# Nanobody variants against an HscB C-terminal domain

One arginine, set in a helix of the target, formed salt bridges with two aspartates of the starting nanobody at once. The target was an iron-sulfur cluster co-chaperone HscB C-terminal domain-containing protein from Bacteroidota. All structures and effects on binding here are a model's plausible guesses, not measurements.

Target sequence: MNEFTDTNMGNYFELYEMPVSFHPDAAAVKQKFYALSKQFHPDRFAQAEESTKAEALQKAAMNNEAFKILGDPDKTMAYILRINHLLEEEEKYNLPPEFLMEMMELNEAVSDYEDDPDNTLFKNQAEQELSAQLDSWNNELAPLLSEFEKEGSGKDILIKIKDFYFRKKYLLRIRERLTTFASR

Starting nanobody: QVQLQESGGGSVQAGGSLKLSCAASGRTRPFVTMGWFRQAPGQDREFVATITRGGGTNYADSVKGRFTISRDNAKNTGYLQMNSLKPEDTAVYYCAASDLDVDYNEDYFSYWGQGTQVTVSS

In silico complex, binder last:
């Protein structure tokens, strides 16, 4: 039995009557979104008492945010970490030295492309290295996500997942640098 | 033999401005990240700002809105424009650089200057 709660407001998985998952079923999320959008549409409460109208507006806003978050794996991961009090806004996270050593090849490939932008081989090598790092990230993370979604999700598993969250933020920062450079 | 050399330090009254420069020599390839750190007497060295070769910046909260980091990749030179200076900004300012896309943690930087003194009088 996997239980955790947002102690202040309830959470988006409870709103959608779904188990906590880092990969929520997209069809189920979409179905719940449309049902709640219809149920709490502001036009249906135009003549309601102010307290009822306010509750409907809050539910509609929560539904819109839940759909946005649970429809994006990266936002879902951040959300699960946040409601478990493991992620702070604008947190400065120290990446492990061995991860940064692994990033040397990626940084070199991107720098090679930035130094010779007309060389399509260097661009392709940088993109291929980034893709390989994202694949490696996904393969190493997958068993941790599976273990969390079984019984006994503990703080220890989420702490390991938090490390992978920040590893991916690093890779996505490199991806943005690469795509921004390519479009200039 | 890569070297970083800071310049532009000095003394200024509170509310004043200074611009620090960091010139790299012994290498023509721009660093992936250039940064500034500072150390006040009796304090640990602390992060001030970083800039990547693509222009992405990160700032310590204590300087955000007052300091602006920039770089000229063709000259392999970094700059720190410091405005609205406070006595608390008094420190030795160190230029740092890395071949990795990194920020705030000084352990990620492989190249360091000797430092330049900034003194802000009240």
């Amino acid at each position: 039995m996997n239980e955790f709660t947002d102690t202040n407001m309830g959470n988006y998985f409870e709103l959608y009557e779904m188990p906590v998952s880092f990969h929520p079923d997209a069809a189920a999320v979409k179905q719940k979104f449309y049902a709640l959008s219809k149920q709490f549409h502001p036009d249906r409460f135009a003549q309601a008492e102010e307290s009822t109208k306010a509750e409907a507006l809050q539910k509609a806003a929560m539904n819109n945010e839940a759909f946005k978050i649970l429809g994006d794996p990266d936002k879902t991961m951040a959300y699960i970490l946040r409601i478990n009090h493991l992620l702070e806004e604008e947190e400065k996270y120290n990446l492990p030295p061995e991860f940064l050593m692994e990033m040397m090849e990626l940084n070199e490939a991107v720098s090679d492309y930035e130094d010779d932008p007309d060389n399509t081989l260097f661009k392709n090598q940088a993109e291929q290295e980034l893709s390989a790092q994202l694949d490696s990230w996904n393969n190493e993370l997958a068993p941790l996500l599976s273990e969390f979604e079984k019984e006994g999700s503990g703080k220890d598993i989420l702490i390991k997942i938090k490390d992978f969250y920040f590893r991916k933020k690093y890779l996505l920062r490199i991806r943005e640098r690469l795509t921004t450079f390519a479009s200039r | 033999q890569v070297q970083l050399q800071e310049s532009g330090g000095g003394s200024v009254q509170a509310g004043g401005s200074l611009k620090l420069s960091c010139a790299a020599s012994g290498r023509t390839r721009p660093f992936v990240t250039m940064g500034w750190f500072r150390q006040a007497p009796g304090q640990d060295r602390e992060f001030v700002a970083t800039i990547t070769r693509g222009g992405g910046t990160n700032y310590a909260d204590s300087v955000k809105g007052r300091f602006t980091i920039s770089r000229d990749n063709a000259k392999n030179t970094g700059y720190l424009q410091m405005n609205s200076l406070k006595p608390e900004d008094t420190a030795v300012y160190y230029c740092a650089a890395s071949d990795l896309d990194v920020d705030y943690n000084e352990d990620y930087f492989s190249y360091w200057g000797q430092g330049t003194q900034v003194t802000v009088s009240s």

Numbering runs sequentially along each chain, without an antibody scheme. That arginine was Arg173. The site also included a helical stretch from Leu100 to Asp115 and a loop from Lys92 to Leu95. Mutated residues below are the binder's, and the residues they touch are the target's.

## 1. Arg53→Trp and Asp103→Asn

Arg53 in CDR2 hydrogen-bonded to Ser111 and formed salt bridges with Glu114 and Asp115, while Asp103 in CDR3 paired with Arg173. So, this variant versus the starting design: predicted to bind far more weakly.

The model could not place it reliably. Losing two complementary charges may have mattered, but neither mutation could be blamed individually.

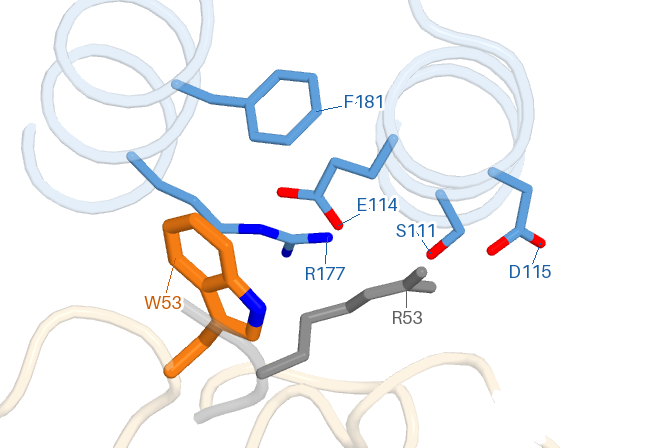
Arg53→Trp near target Ser111, Glu114 and Asp115, with the old side chain gray, the new one orange and target residues blue. These views use one predicted model apiece and draw its polar contacts as dashes; the description keeps to bonds found in a majority of the models.

## 2. Val32→Ala and Thr52→Asn

Val32 in CDR1 grazed Asn107, Ser111 and Arg177, and Thr52 in CDR2 had no lasting partner. Predicted binding under this pair was improved, and it became the running best.

Ala32 still brushed Asn107 and Arg177, and Asn52 just reached Arg173 and Arg177. These faint contacts did not explain the gain.

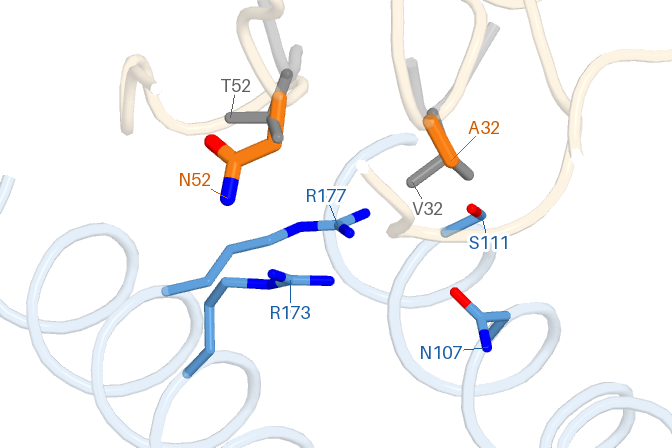
Val32→Ala and Thr52→Asn with target Asn107, Ser111, Arg173 and Arg177.

## 3. Asn105→Phe

Asn105 in CDR3 hydrogen-bonded to Asn94 in the target's loop. The computed effect of Asn105→Phe on binding was favorable, and the mutation was carried forward.

Phe105 lay against Lys92, Tyr93 and Asn94. The binder's Tyr108 picked up a hydrogen bond to Asn94, while its Tyr104 let go of Tyr93. A broad ring probably covered this loop better than a small amide could.

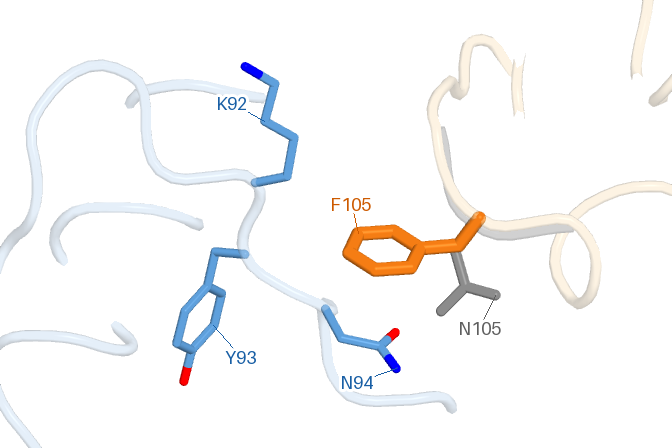
Asn105→Phe beside target Lys92, Tyr93 and Asn94.

## 4. Gly54→Val and Asp99→Glu

Gly54 in CDR2 only skimmed Arg177, as Asp99 in CDR3 did Asn107. Bottom line on the pair: improved predicted binding, and both joined the running best.

Val54 nestled against Arg177 and Phe181, and the longer Glu99 reached Met104. The binder's Tyr108 also settled onto Asn94. Added packing plausibly outweighed a new closeness between the positive charges of binder Arg53 and target Arg177, though the credit could not be divided.

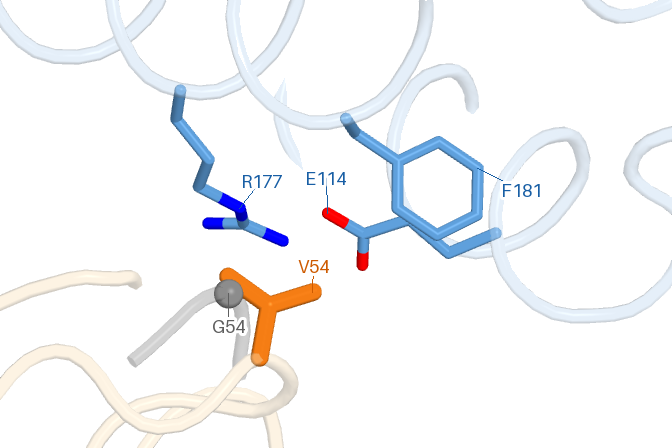
Gly54→Val with target Glu114, Arg177 and Phe181.

## 5. Tyr108→Val

Tyr108 in CDR3 rested on Asn94 and the target's Leu100, hydrogen-bonding to Asn94 and the Leu95 backbone. Flagging Tyr108→Val: predicted to be much looser than the running best.

Val108 kept only the contact with the target's Leu100, and the binder's Phe105 left Lys92. A short aliphatic side chain apparently could not link helix and loop as the tyrosine ring and hydroxyl had.

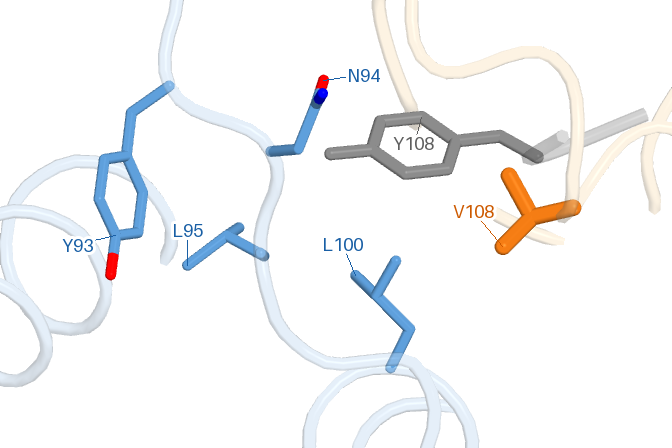
Tyr108→Val with target Asn94, Leu95 and Leu100.

## 6. Tyr108→Ile

Isoleucine, one carbon larger than valine, replaced the same tyrosine spanning Asn94, Leu95 and the target's Leu100. One would expect this variant to bind far more weakly than the running best.

No dependable complex emerged. Together with valine, this suggested that hydrophobicity alone was insufficient here.

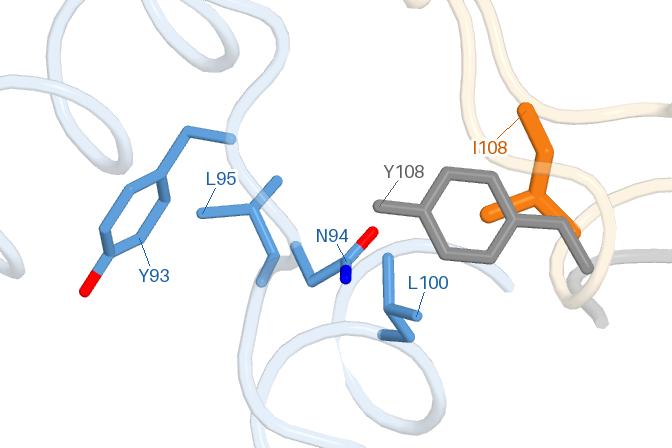
Tyr108→Ile near target Asn94, Leu95 and Leu100.

## 7. Arg53→Lys and Val54→Leu

Arg53 touched Ser111 and paired with Glu114 and Asp115, while Val54 leaned on Arg177 and Phe181. So, this variant versus the running best: weaker in the prediction.

Lys53 preserved both salt bridges and Leu54 added Glu114 to its partners, but the binder's Asp101 lost its backbone hydrogen bond to Arg173. The changes in CDR2 may have nudged CDR3 out of position.

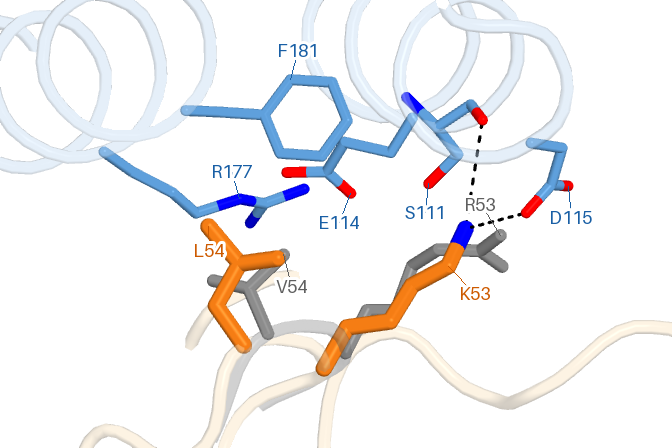
Arg53→Lys and Val54→Leu with target Glu114, Asp115, Arg177 and Phe181.

## 8. Phe105→Leu

Phe105 covered Lys92, Tyr93 and Asn94. Modelled binding under Phe105→Leu was severely impaired.

Leu105 missed Tyr93, and the binder's Tyr108 traded its hold on Asn94 for a hydrogen bond to the Tyr93 backbone. The flat ring had probably both covered the loop and positioned that tyrosine.

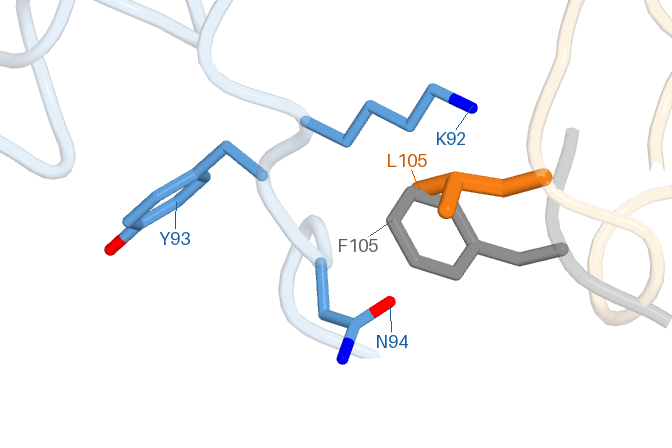
Phe105→Leu beside target Lys92, Tyr93 and Asn94.

## 9. Phe105→Glu

An acid replaced the ring lying along Lys92, Tyr93 and Asn94. The computed effect of Phe105→Glu on binding was strongly unfavorable.

Glu105 hardly reached Asn94 and made no salt bridge with Lys92, and the binder's Tyr108 again lost Asn94. Despite the nearby lysine, this spot seemed to reward surface coverage over charge.

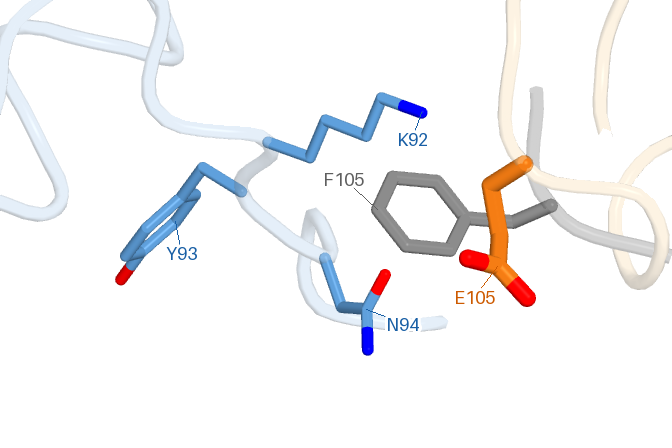
Phe105→Glu beside target Lys92, Tyr93 and Asn94.

## 10. Asp101→Tyr

Asp101 in CDR3 formed salt bridges with Arg173 and Arg177, touched Ile174, and made backbone hydrogen bonds with Asn107, Tyr170 and Arg173. Bottom line on Asp101→Tyr: much poorer predicted binding.

Tyr101 lay against Arg173 and Ile174, but both salt bridges and the backbone bond to Arg173 vanished. The binder's Val54 and Glu99 also lost contacts. A bulky neutral ring was presumably a poor substitute for a carboxylate between two arginines.

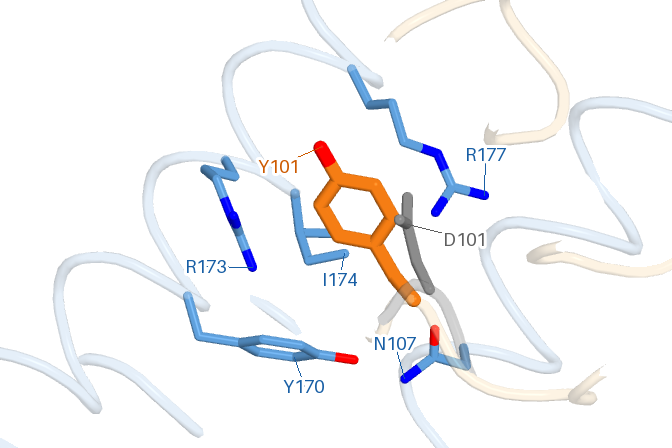
Asp101→Tyr with target Asn107, Tyr170, Arg173, Ile174 and Arg177.

## 11. Arg29→Tyr and Glu99→Tyr

Arg29 in CDR1 touched Ser111 and paired with Asp112 and Asp115, while Glu99 rested on Met104. Flagging this pair: probably far looser than the running best, going by the model.

Tyr29 moved to Glu114 and Phe181, with a backbone hydrogen bond to Asp115. Tyr99 met Asn107, Glu108, Ser111 and Arg177. These contacts apparently could not repay the lost salt bridges and the binder's Leu100 slipping off the target's Leu100 and Met103.

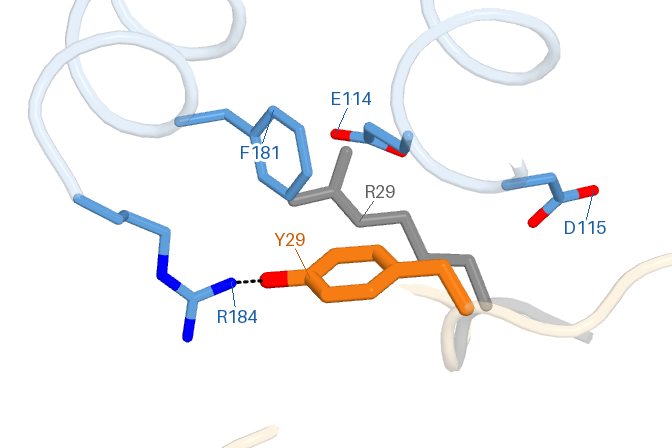
Arg29→Tyr with target Glu114, Asp115 and Phe181, the old binder laid onto the new pose.

## 12. Arg53→Lys and Phe105→Leu

Arg53 bridged to Glu114 and Asp115, and Phe105 lined the loop from Lys92 to Asn94. One would expect this variant to bind much more weakly than the running best.

Lys53 retained the salt bridges, but Leu105 touched only Asn94. Phe105→Leu alone had caused a large predicted loss, so the lysine's share was unclear.

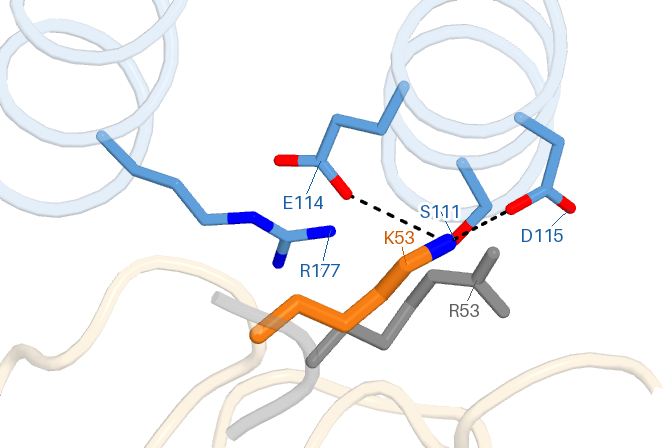
Arg53→Lys with target Ser111, Glu114, Asp115 and Arg177.

## 13. Asn52→Thr and Phe105→Leu

Asn52 lightly brushed Arg177, while Phe105 spanned Lys92, Tyr93 and Asn94. So, this variant versus the running best: predicted to bind far more weakly.

The restored Thr52 found no consistent partner, Leu105 kept only Asn94, and the binder's Tyr108 lost that residue. Removing the ring was probably enough to explain the result.

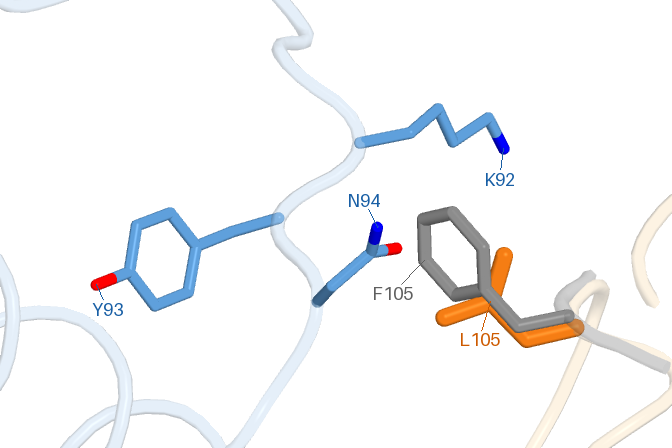
Phe105→Leu with target Lys92, Tyr93 and Asn94.

## 14. Arg53→Tyr and Glu99→Asp

Arg53 paired with Glu114 and Asp115 but sat near the like charge of Arg177, and Glu99 touched Met104. Predicted binding under this pair was roughly preserved, and the running best stayed unchanged.

Tyr53 lay against Glu114 and Phe181 and hydrogen-bonded to the Glu114 backbone, while Asp99 only grazed Asn107. New packing and relief from repulsion may have offset the lost salt bridges and Met104 contact.

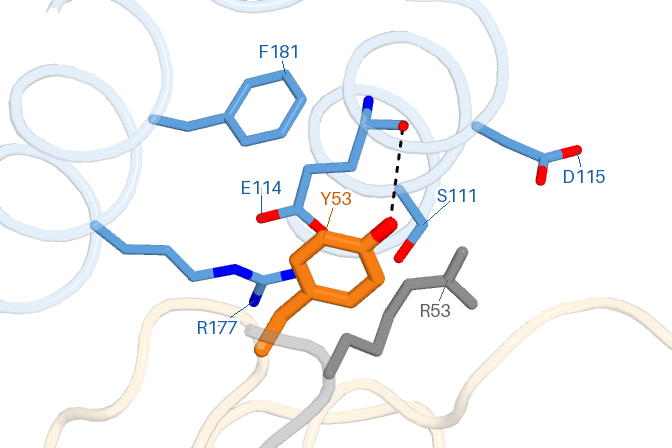
Arg53→Tyr with target Glu114, Asp115, Arg177 and Phe181.

## 15. Asp103→Gly and Phe105→Tyr

Asp103 formed a salt bridge with Arg173, and Phe105 rested along Lys92, Tyr93 and Asn94. The computed effect of the pair on binding was strongly unfavorable.

The variant's placement was too uncertain to interpret. Glycine may have loosened CDR3, or the added hydroxyl may have fitted poorly, but neither was tested alone.

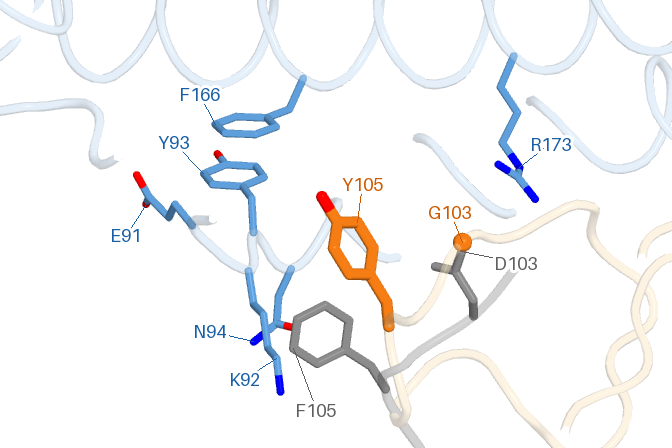
Phe105→Tyr and Asp103→Gly near target Lys92, Tyr93, Asn94 and Arg173.

## 16. Asp101→Phe

Asp101 engaged Arg173 and Arg177 through its charge, and Asn107, Tyr170 and Arg173 through backbone hydrogen bonds. Bottom line on Asp101→Phe: poorer predicted binding.

Phe101 gave up the salt bridges but kept the backbone bonds and pressed against Arg173, Ile174 and Arg177. That may be why it cost less than tyrosine had, although neither ring matched the acid.

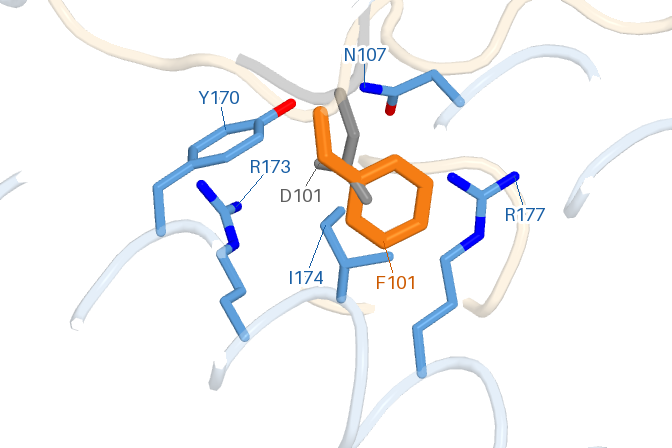
Asp101→Phe with target Asn107, Tyr170, Arg173, Ile174 and Arg177.

## 17. Asp101→Pro and Phe105→Leu

Asp101 paired with Arg173 and Arg177 amid its backbone hydrogen bonds, and Phe105 covered the target's loop. Flagging this pair: expected to be far looser than the running best.

The model settled on no trustworthy arrangement. Proline lacks both a charge and a backbone NH, but the accompanying leucine obscured its contribution.

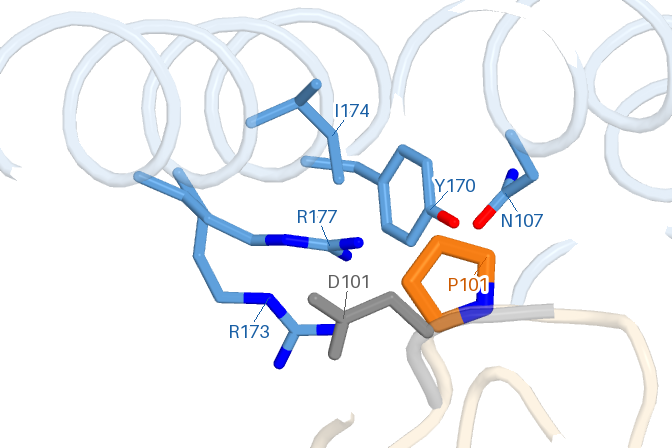
Asp101→Pro with target Asn107, Tyr170, Arg173 and Arg177, the variant laid onto the earlier design's pose.

## 18. Leu100→Ile

The binder's Leu100 in CDR3 sat against the target's Leu100, Met103, Met104 and Asn107. One would expect the Leu100→Ile variant to bind about as tightly as the running best, and it was not carried forward.

Ile100 kept all of these but Met103, and the binder's Asp103 lost its salt bridge to Arg173. The largely nonpolar patch seemed to accept either isomer.

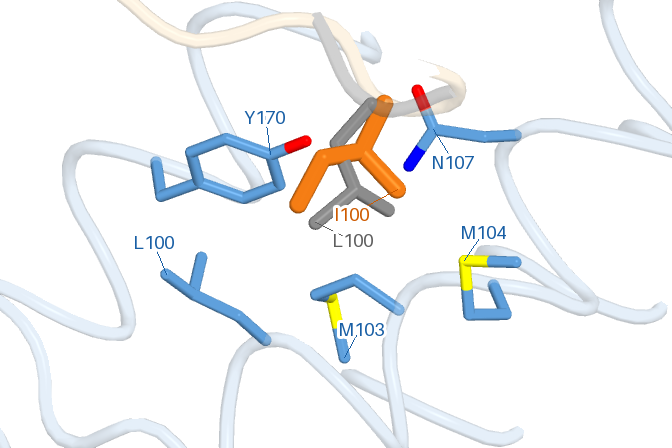
Leu100→Ile with target Leu100, Met103, Met104 and Asn107.

## The final design and what the target favors

The overall best was variant 4, carrying Val32→Ala, Thr52→Asn, Gly54→Val, Asp99→Glu and Asn105→Phe. It was predicted to bind far better than the start, with a confidently modelled interface.

Final nanobody: QVQLQESGGGSVQAGGSLKLSCAASGRTRPFATMGWFRQAPGQDREFVATINRVGGTNYADSVKGRFTISRDNAKNTGYLQMNSLKPEDTAVYYCAASELDVDYFEDYFSYWGQGTQVTVSS

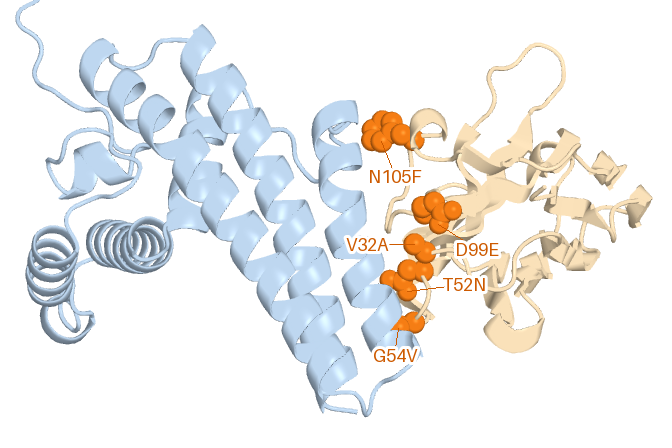
The whole final complex, target pale blue and binder pale orange, with side chains that differ from the start as orange spheres.

The predictions favored an interface carried mainly by CDR3. Binder position 101 called for a small acid facing the target's Arg173 and Arg177. The target's loop from Lys92 to Leu95 preferred phenylalanine at binder position 105 and a hydrogen-bonding tyrosine at 108. Either leucine or isoleucine at binder position 100 suited the patch around the target's Met104.

Evidence elsewhere came from paired mutations. It favored binder Ala32 with Asn52, and Val54 with Glu99, the latter pair reaching the target's Phe181 and Met104. Binder Arg29 and Arg53 complemented the target's acidic Asp112, Glu114 and Asp115, although tyrosine at 53 was tolerated alongside Asp99.

The predictions argued against aromatic rings at binder position 101, leucine or glutamate at 105, and branched aliphatic side chains at 108. Both variants that removed the binder's Asp103 also fared poorly, though each carried another mutation and its salt bridge appeared dispensable in variant 18.